Student: An aspartate, set between a lysine and a leucine on a strand, stands out in the site on this bacterial DUF2283 domain-containing protein. The binder is an antibody Fv.

The target sequence is: MKLKYFPDTDTLHITLSDGKVIETKDLNENILIDLDKDGKVISMTIEHARQKDKSLDVSYQTISSSSI

The starting design is: VH: EVQLLESGGGLVQPGGSLRLSCAASGFTLRSLKMSWVRQAPGKGLEWVSSIRVYVGETYYADSVKGRFTISRDNSKNTLYLQMNSLRAEDTAVYYCARLVRFSWDTGRPTEVWGQGTTVTVSS VL: QAVLTQPASLSASPGASASLTCTLRSGINVGDYYIYWYQQKPGSPPQYLLRYFSDSRKQQGSGVPSRFSGSKDASANAGILLISGLQSEDEADYYCMIEYDGRSVFGGGTKLTVL

Computed backbone of the complex, before any changes:
């Protein structure tokens, strides 16, 4: 998964896979979803990624599932 | 009302250069894929170039690659096509377009085309 | 070789049906793409009609009558635009298009004459 942030336009581009994009749909006014032939998400483009003029903050966390 | 307005067409000699402009009004060029499509007199449509405006990814037809450059000025809500090393076969009406897009939830299609600007390349 | 091939012209009578074909180049499978269809009348820019991927994945343009429909012929590697109940205003140039490797590739167009 690759993230590219474009600070001059406040736009975050997230690539989820290397598949071929055959269509793009508008999730809402700020979010574009790129799809392959099977309907799988290839990438997302998120406008207005910062909130309240703060720096873009990106983190991830793996949540472990419990046995039993 | 949403509009695209092309300008900058004209008569130019082979080997010359020309810059086309496409001003958007009624909407903002966001992460939209914007395109230039041309049509030679009496001929079909030919896609020339596209850009995803805010992310800056660009695409070119093989016939223009290396000679044409698509760009934008986000502060002016304007798309450009810089055309260098012009040839007679570049003679066409050049359309600026937001090709059809679809909403996720409804699938509602939207598109916007300009009226075109004419480029003539002739000695 | 052109990516998309369309016949140059087609004639049909008012009230009849016209079937417009858009054949993809060998090595490009029609099953993997949306086939977009555009109508263009003289002096005007093109207008989106519809696109077709499958019977469950297709979208009609705003205000485009249901007598316009899309399909595919897998054995011919072709997209098809069917126009039924032809009217005189259907006389126009028709283009197919696919999104291919980030490109918006158009066919050469078919001039439909309604006589």
């Amino acid at each position: 998964m690759k993230l590219k942030y474009f600070p001059d336009t406040d736009t975050l581009h997230i690539t989820l896979s290397d598949g071929k994009v055959i269509e793009t749909k508008d999730l809402n006014e700020n979010i574009l979803i790129d799809l392959d032939k099977d309907g799988k998400v290839i990438s997302m483009t998120i406008e207005h990624a910062r909130q309240k003029d703060k720096s873009l903050d990106v983190s991830y966390q793996t949540i472990s599932s419990s046995s039993i | 009302e949403v509009q695209l307005l092309e300008s900058g067409g004209g008569l130019v000699q082979p080997g010359g250069s020309l810059r086309l402009s496409c001003a958007a009004s009624g909407f903002t060029l966001r992460s939209l894929k914007m395109s230039w499509v041309r049509q030679a007199p009496g001929k079909g449509l030919e896609w020339v170039s596209s850009i995803r405006v805010y992310v800056g990814e660009t695409y070119y037809a093989d016939s223009v690659k290396g000679r044409f450059t698509i760009s934008r000025d986000n502060s002016k809500n304007t798309l450009y096509l810089q055309m260098n090393s012009l040839r007679a076969e570049d003679t066409a009406v050049y359309y600026c377009a937001r090709l059809v897009r679809f909403s996720w939830d409804t699938g509602r299609p939207t598109e916007v085309w300009g009226q075109g600007t004419t480029v003539t390349v002739s000695s | 070789q052109a990516v998309l091939t369309q016949p140059a012209s087609l004639s049909a009578s008012p009230g009849a049906s016209a079937s417009l074909t858009c054949t993809l180049r060998s090595g490009i499978n029609v099953g993997d793409y949306y086939i977009y269809w555009y109508q263009q009348k003289p002096g005007s820019p093109p207008q989106y009609l519809l696109r077709y991927f499958s019977d469950s994945r297709k979208q009609q343009g705003s205000g485009v009558p249901s007598r316009f429909s899309g399909s595919k012929d897998a054995s011919a590697n072709a997209g098809i635009l069917l126009i039924s109940g032809l009217q005189s205003e259907d006389e126009a140039d028709y283009y197919c298009m696919i999104e291919y490797d980030g490109r918006s590739v158009f066919g050469g167009g078919t001039k439909l004459t309604v006589l």

How should I read the variants?

Tutor: Every structure and binding outcome here is a computed prediction, with no experimental measurement behind it. Each variant is compared with the parent sequence, meaning the best design up to that point. Numbering runs sequentially along each chain, and binder residues are marked VH or VL.

Student: VH Arg52, in CDR-H2, forms a salt bridge with target Asp34 and a hydrogen bond to Thr45. What does VH p.Arg52Glu do?

Tutor: It is predicted to impair binding. No reliable pose emerges, but the likely cause is that the replacement removes the salt bridge and sets a negative charge opposite Asp34.

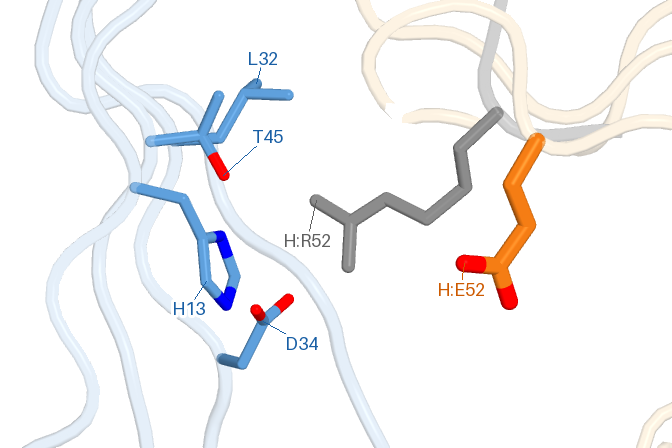
VH p.Arg52Glu, with the old side chain in gray, the new one in orange and target His13, Leu32, Asp34 and Thr45 in blue. Throughout, dashed lines are the polar contacts of just the one model drawn; the text follows the consensus of the predictions, so the two can differ.

Student: VH Trp104, in CDR-H3, lies against target Lys25, Leu27, Ile33 and Leu35, and shares a backbone hydrogen bond with Asp26. What about VH p.Trp104Pro?

Tutor: That is predicted to impair binding greatly, and the binder's placement becomes uncertain. Proline has no broad aromatic surface or backbone NH, and it restricts the loop's shape. Any of these could contribute.

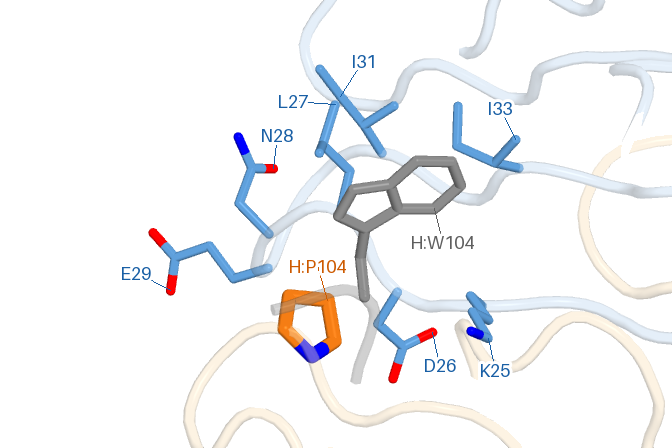
VH p.Trp104Pro laid onto the earlier design's pose, near target Lys25, Asp26, Leu27 and Ile33.

Student: VL Tyr100, in CDR-L3, only grazes target Lys20. How does VL p.Tyr100Glu fare?

Tutor: It is predicted to improve binding, and this variant becomes the parent sequence. The glutamate rests against Lys20 and forms a salt bridge with it. Neighbouring VL Asp101 also gains packing against Lys20 and hydrogen bonds to the backbone of target Val21. The charge pairing probably helps seat CDR-L3 along this target loop.

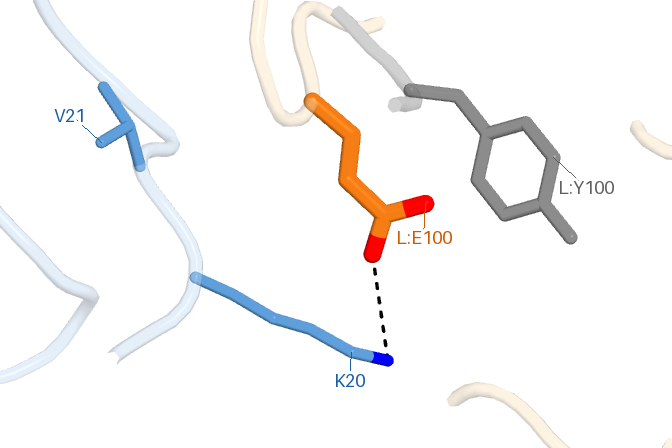
VL p.Tyr100Glu beside target Lys20 and Val21.

Student: In this parent sequence, VH Trp104 touches just target Leu27. What happens with VH p.Trp104Pro here?

Tutor: Again it is predicted to impair binding severely. Proline contacts target Asp26 and Leu27, so a simple loss of contact does not explain it. The loop may need the bulk of tryptophan or a shape that proline prevents.

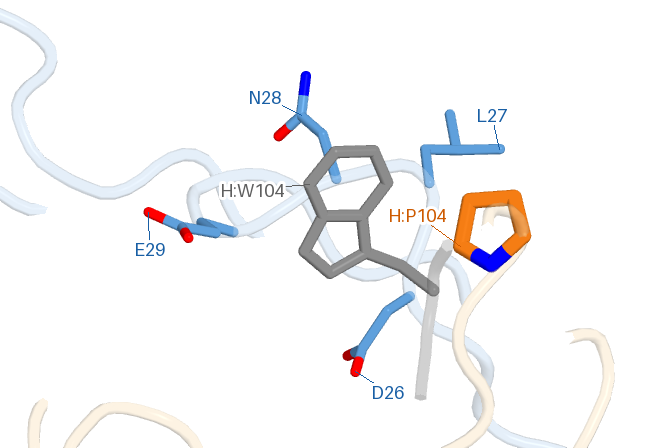
VH p.Trp104Pro with target Asp26, Leu27, Asn28 and Glu29.

Student: VL Asp101 leans on target Lys20 and hydrogen bonds to the Val21 backbone through both its own backbone and its side chain. What of VL p.Asp101Phe?

Tutor: This replacement is predicted to impair binding greatly, leaving no dependable pose. A phenyl ring cannot make the side-chain hydrogen bond, and it may be too bulky to lie so near the target backbone.

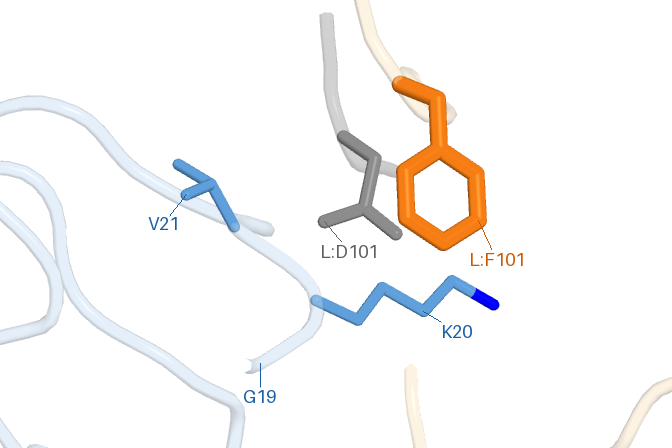
VL p.Asp101Phe near target Gly19, Lys20 and Val21.

Student: VH Arg52 still pairs with target Asp34. What does a neutral polar residue do there, in VH p.Arg52Asn?

Tutor: Asparagine is predicted to impair binding greatly, and the complex cannot be placed with confidence. Since both an acidic and a neutral replacement lose ground, the position probably needs arginine's positive charge and reach.

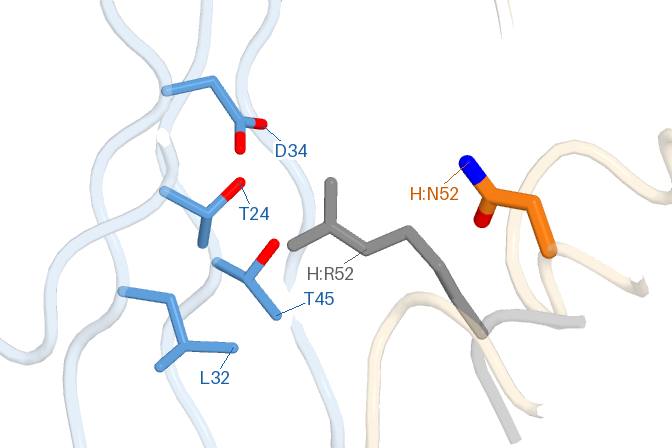
VH p.Arg52Asn with target Thr24, Leu32, Asp34 and Thr45.

Student: VH Leu32, in CDR-H1, has no consistent contact with the target. What follows from VH p.Leu32Arg?

Tutor: The variant is predicted to improve binding and takes over as the parent sequence. The arginine forms a salt bridge with target Asp26 and lies against target Leu32. Its long, positively charged side chain apparently reaches an acid that leucine cannot engage.

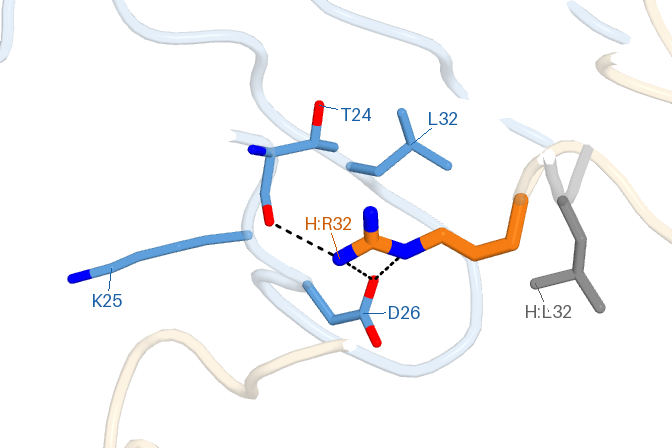
VH p.Leu32Arg with target Thr24, Lys25, Asp26 and Leu32.

Student: With VH Arg32 now engaging target Asp26 and Leu32, how does VH p.Arg32Tyr compare?

Tutor: It is predicted to impair binding sharply. Tyrosine finds no lasting contact, and hydrogen bonds from VH Arg30 to target Asn30 and from VH Tyr54 to target Thr9 also disappear. Bulk seems to be no substitute for the charge.

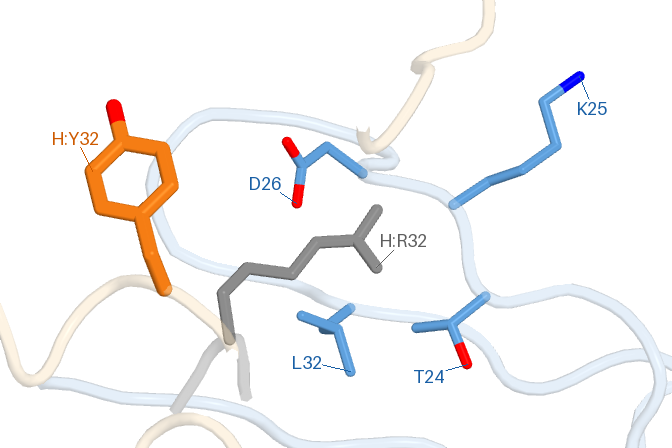
VH p.Arg32Tyr near target Thr24, Lys25, Asp26 and Leu32.

Student: Back at VL Asp101, which touches target Lys20 and bonds to the Val21 backbone, what does VL p.Asp101Glu do?

Tutor: Glutamate is predicted to impair binding. It only brushes Lys20, and the hydrogen bonds to Val21 are gone. The charge is the same, so the extra methylene probably spoils a geometry that suits aspartate.

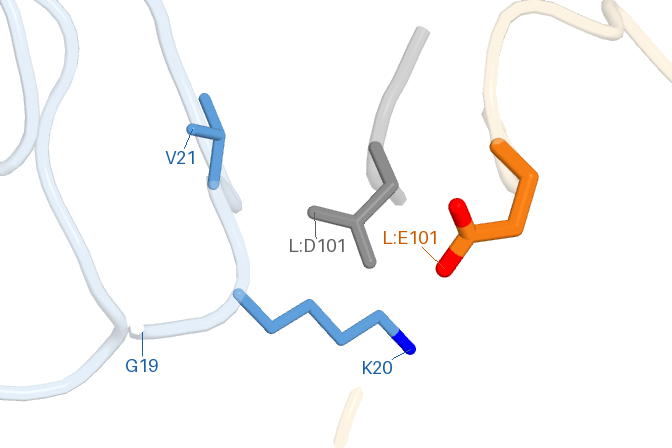
VL p.Asp101Glu beside target Gly19, Lys20 and Val21.

Student: And VH p.Arg32Asn, at the arginine that pairs with target Asp26 and touches target Leu32?

Tutor: That variant is predicted to impair binding. Asparagine keeps no stable contact with the target, presumably because it is short and uncharged. Among leucine, tyrosine, asparagine and arginine, only arginine engages Asp26 from here.

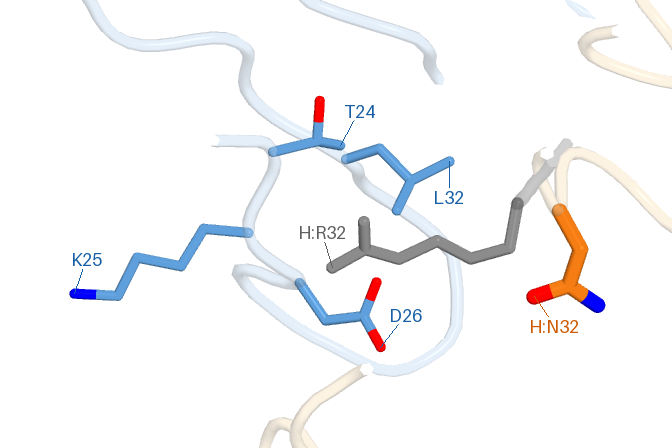
VH p.Arg32Asn with target Thr24, Lys25, Asp26 and Leu32.

Student: VL p.Asp101Leu puts a nonpolar side chain where aspartate meets target Lys20 and the Val21 backbone. What is the result?

Tutor: It is predicted to impair binding greatly. Leucine still touches Lys20, but the Val21 hydrogen bonds vanish, VL Glu100 loses its packing against Lys20, and some VH hydrogen bonds change. Leucine branches much as aspartate does, which suggests that the carboxylate matters as well as the shape.

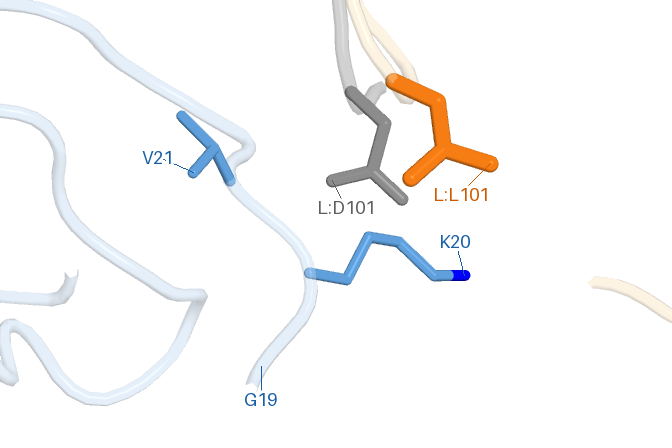
VL p.Asp101Leu near target Gly19, Lys20 and Val21.

Student: VH Val55, in CDR-H2, sits against target Phe6. What about VH p.Val55Ile?

Tutor: This one is predicted to improve binding, so it joins the parent sequence. Isoleucine keeps the Phe6 contact and also reaches target His13. The added carbon probably fills space over these strand residues while preserving valine's branching near the backbone.

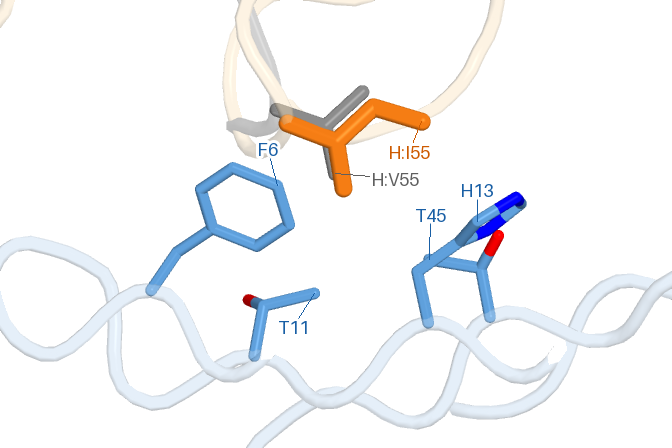
VH p.Val55Ile with target Phe6, Thr11, His13 and Thr45.

Student: VH Ser31 touches target Leu32 and hydrogen bonds to target Glu47 through both backbone and side chain. How does VH p.Ser31Lys fare?

Tutor: Lysine is predicted to impair binding severely. It lies against Glu47 without either hydrogen bond. VH Arg30 and Arg32 lose contacts too, although VH Tyr54 and VL Arg51 gain some. A small hydroxyl seems to fit here in a way that a long side chain cannot, even one opposite in charge to Glu47.

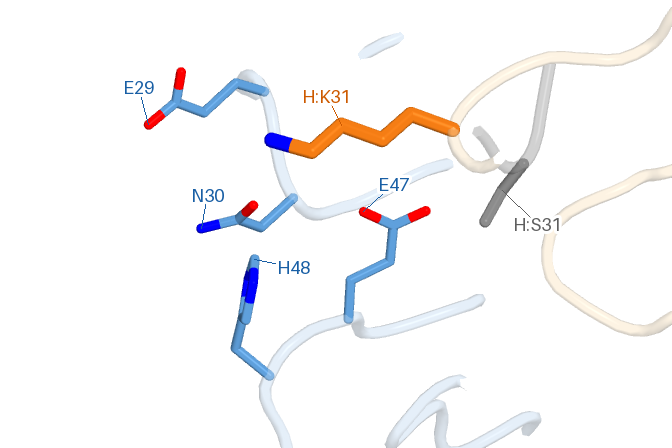
VH p.Ser31Lys, with the old binder laid onto the new pose, near target Glu29, Asn30, Glu47 and His48.

Student: VH Arg101, in CDR-H3, makes a salt bridge with target Asp26. What does VH p.Arg101Asp do?

Tutor: The reversal is predicted to impair binding. The new aspartate sits close to Asp26, so repulsion likely takes the place of attraction. VH Arg32 also loses its hydrogen bond to the target Thr24 backbone and its contact with target Leu32.

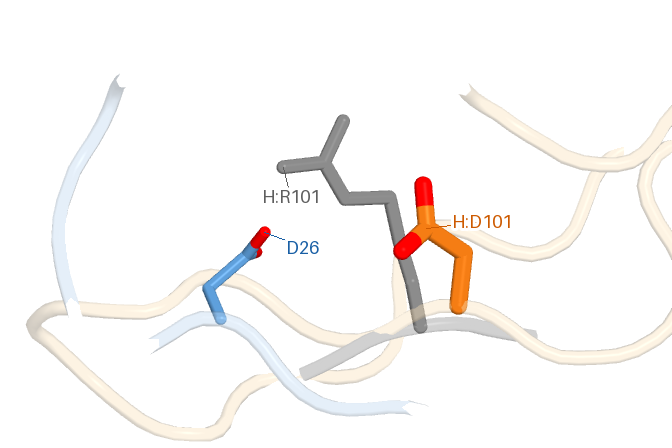
VH p.Arg101Asp beside target Asp26.

Student: Its neighbour VH Phe102 makes only a glancing contact with target Asp26. What happens with VH p.Phe102Asn?

Tutor: It is predicted to impair binding. Asparagine grazes Asp26 just as lightly, so the direct contacts do not explain the result. VH Arg32 trades its bond to target Thr24 for bonds to Glu29 and Glu47, hinting that the ring may help organize the nearby binder loops.

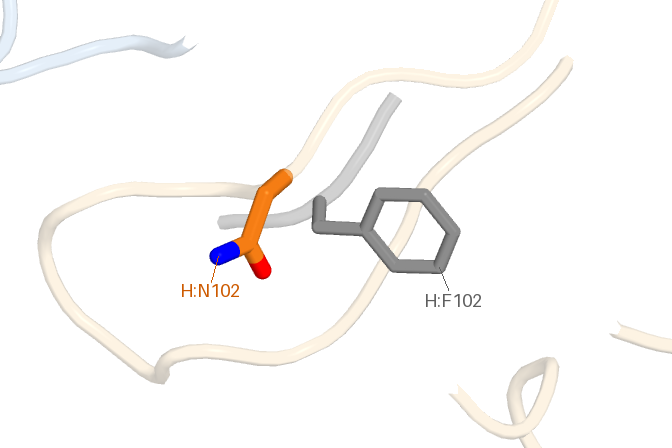
VH p.Phe102Asn, with no target residue close enough to be drawn.

Student: VH Tyr54 covers target Thr9, Thr11 and Glu47, and its backbone hydrogen bonds to Thr9. What about VH p.Tyr54Ala?

Tutor: Alanine is predicted to impair binding. The backbone bond and the Thr11 contact survive, but packing against Thr9 and Glu47 goes. Contacts in CDR-H1 shift, and VH Arg72 gains a salt bridge with target Asp8. The ring's broad coverage is probably worth more than that gain.

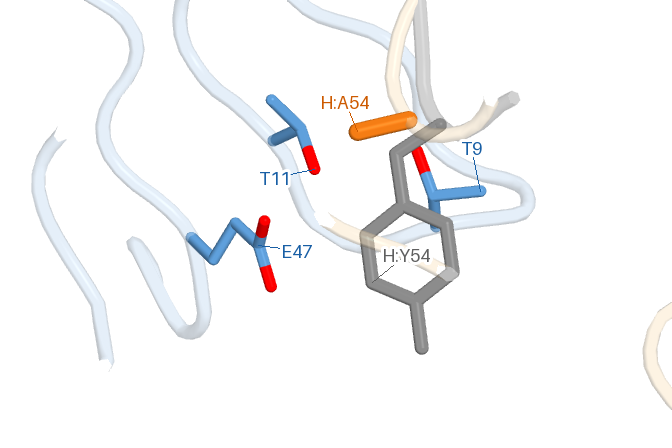
VH p.Tyr54Ala with target Thr9, Thr11 and Glu47.

Student: VL Arg57, in CDR-L2, hydrogen bonds to the backbone of target Lys37. How does VL p.Arg57Gly compare?

Tutor: It is predicted to impair binding greatly, with no trustworthy pose to inspect. Glycine cannot supply that bond, removes a positive charge near target Glu23 and may loosen the loop. One variant cannot separate these possibilities.

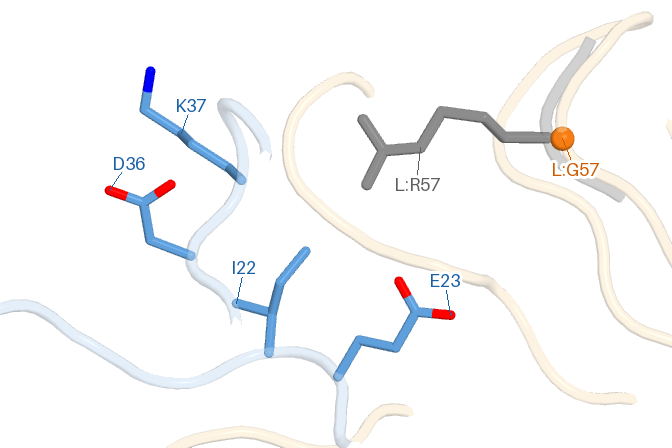
VL p.Arg57Gly near target Ile22, Glu23, Asp36 and Lys37.

Student: Returning to VH Ser31, which touches target Leu32 and bonds to Glu47, what does VH p.Ser31Arg do?

Tutor: Arginine is predicted to impair binding greatly. It bonds to the backbone of target Glu29 and gives up serine's contacts. VH Arg32 also loses its salt bridge with target Asp26 and its bond to Thr24. As with lysine, a long side chain here appears to displace its neighbours.

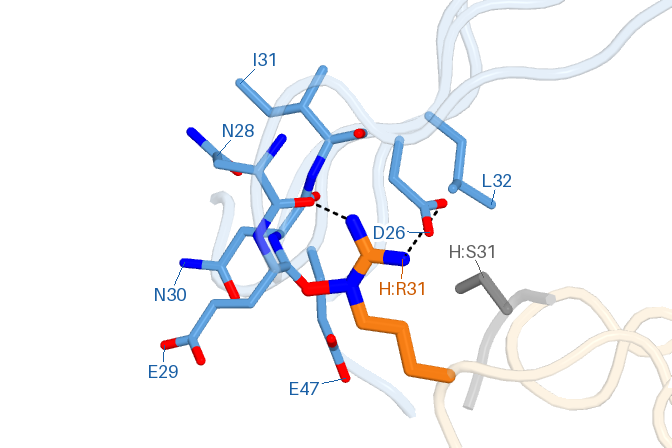
VH p.Ser31Arg, with the old binder laid onto the new pose, near target Asp26, Glu29, Asn30, Leu32 and Glu47.

Student: Which design comes out best overall?

Tutor: The one carrying VH p.Leu32Arg/p.Val55Ile and VL p.Tyr100Glu. Together these replacements are predicted to improve binding greatly over the start, and the interface is modelled with confidence.

Its sequence is: VH: EVQLLESGGGLVQPGGSLRLSCAASGFTLRSRKMSWVRQAPGKGLEWVSSIRVYIGETYYADSVKGRFTISRDNSKNTLYLQMNSLRAEDTAVYYCARLVRFSWDTGRPTEVWGQGTTVTVSS VL: QAVLTQPASLSASPGASASLTCTLRSGINVGDYYIYWYQQKPGSPPQYLLRYFSDSRKQQGSGVPSRFSGSKDASANAGILLISGLQSEDEADYYCMIEEDGRSVFGGGTKLTVL

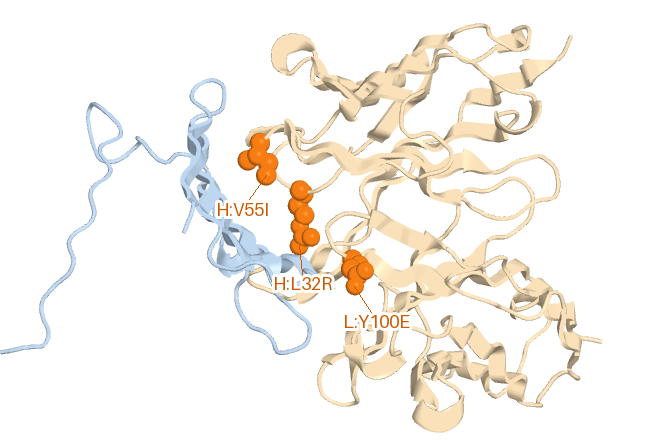
The whole final complex, with the target in pale blue, the binder in pale orange and the side chains that differ from the start as orange spheres.

Student: So what does this target want from a binder?

Tutor: The predictions favor arginines facing the acids on its strands: VH Arg32 and Arg101 at target Asp26, and VH Arg52 at Asp34. VH Arg30 and VL Arg51 pair similarly with target Glu47 and Glu23, though no variant tests them. Arginine is also favored at VL position 57, by the target Lys37 backbone. The target's Lys20 loop calls for acids, with VL Glu100 supplying the salt bridge and the shorter VL Asp101 bonding to the Val21 backbone.

Elsewhere, the predictions favor a matching size: small VH Ser31 at target Glu47, aromatic VH Tyr54 over Thr9 and Thr11, VH Ile55 against Phe6 and His13, and VH Trp104 by Leu27. VH Phe102 is preferred to asparagine despite scant contact. The changes to avoid are reversing or removing the tested arginines' charges, proline at VH position 104, long basic side chains at VH position 31, and longer or nonpolar ones at VL position 101.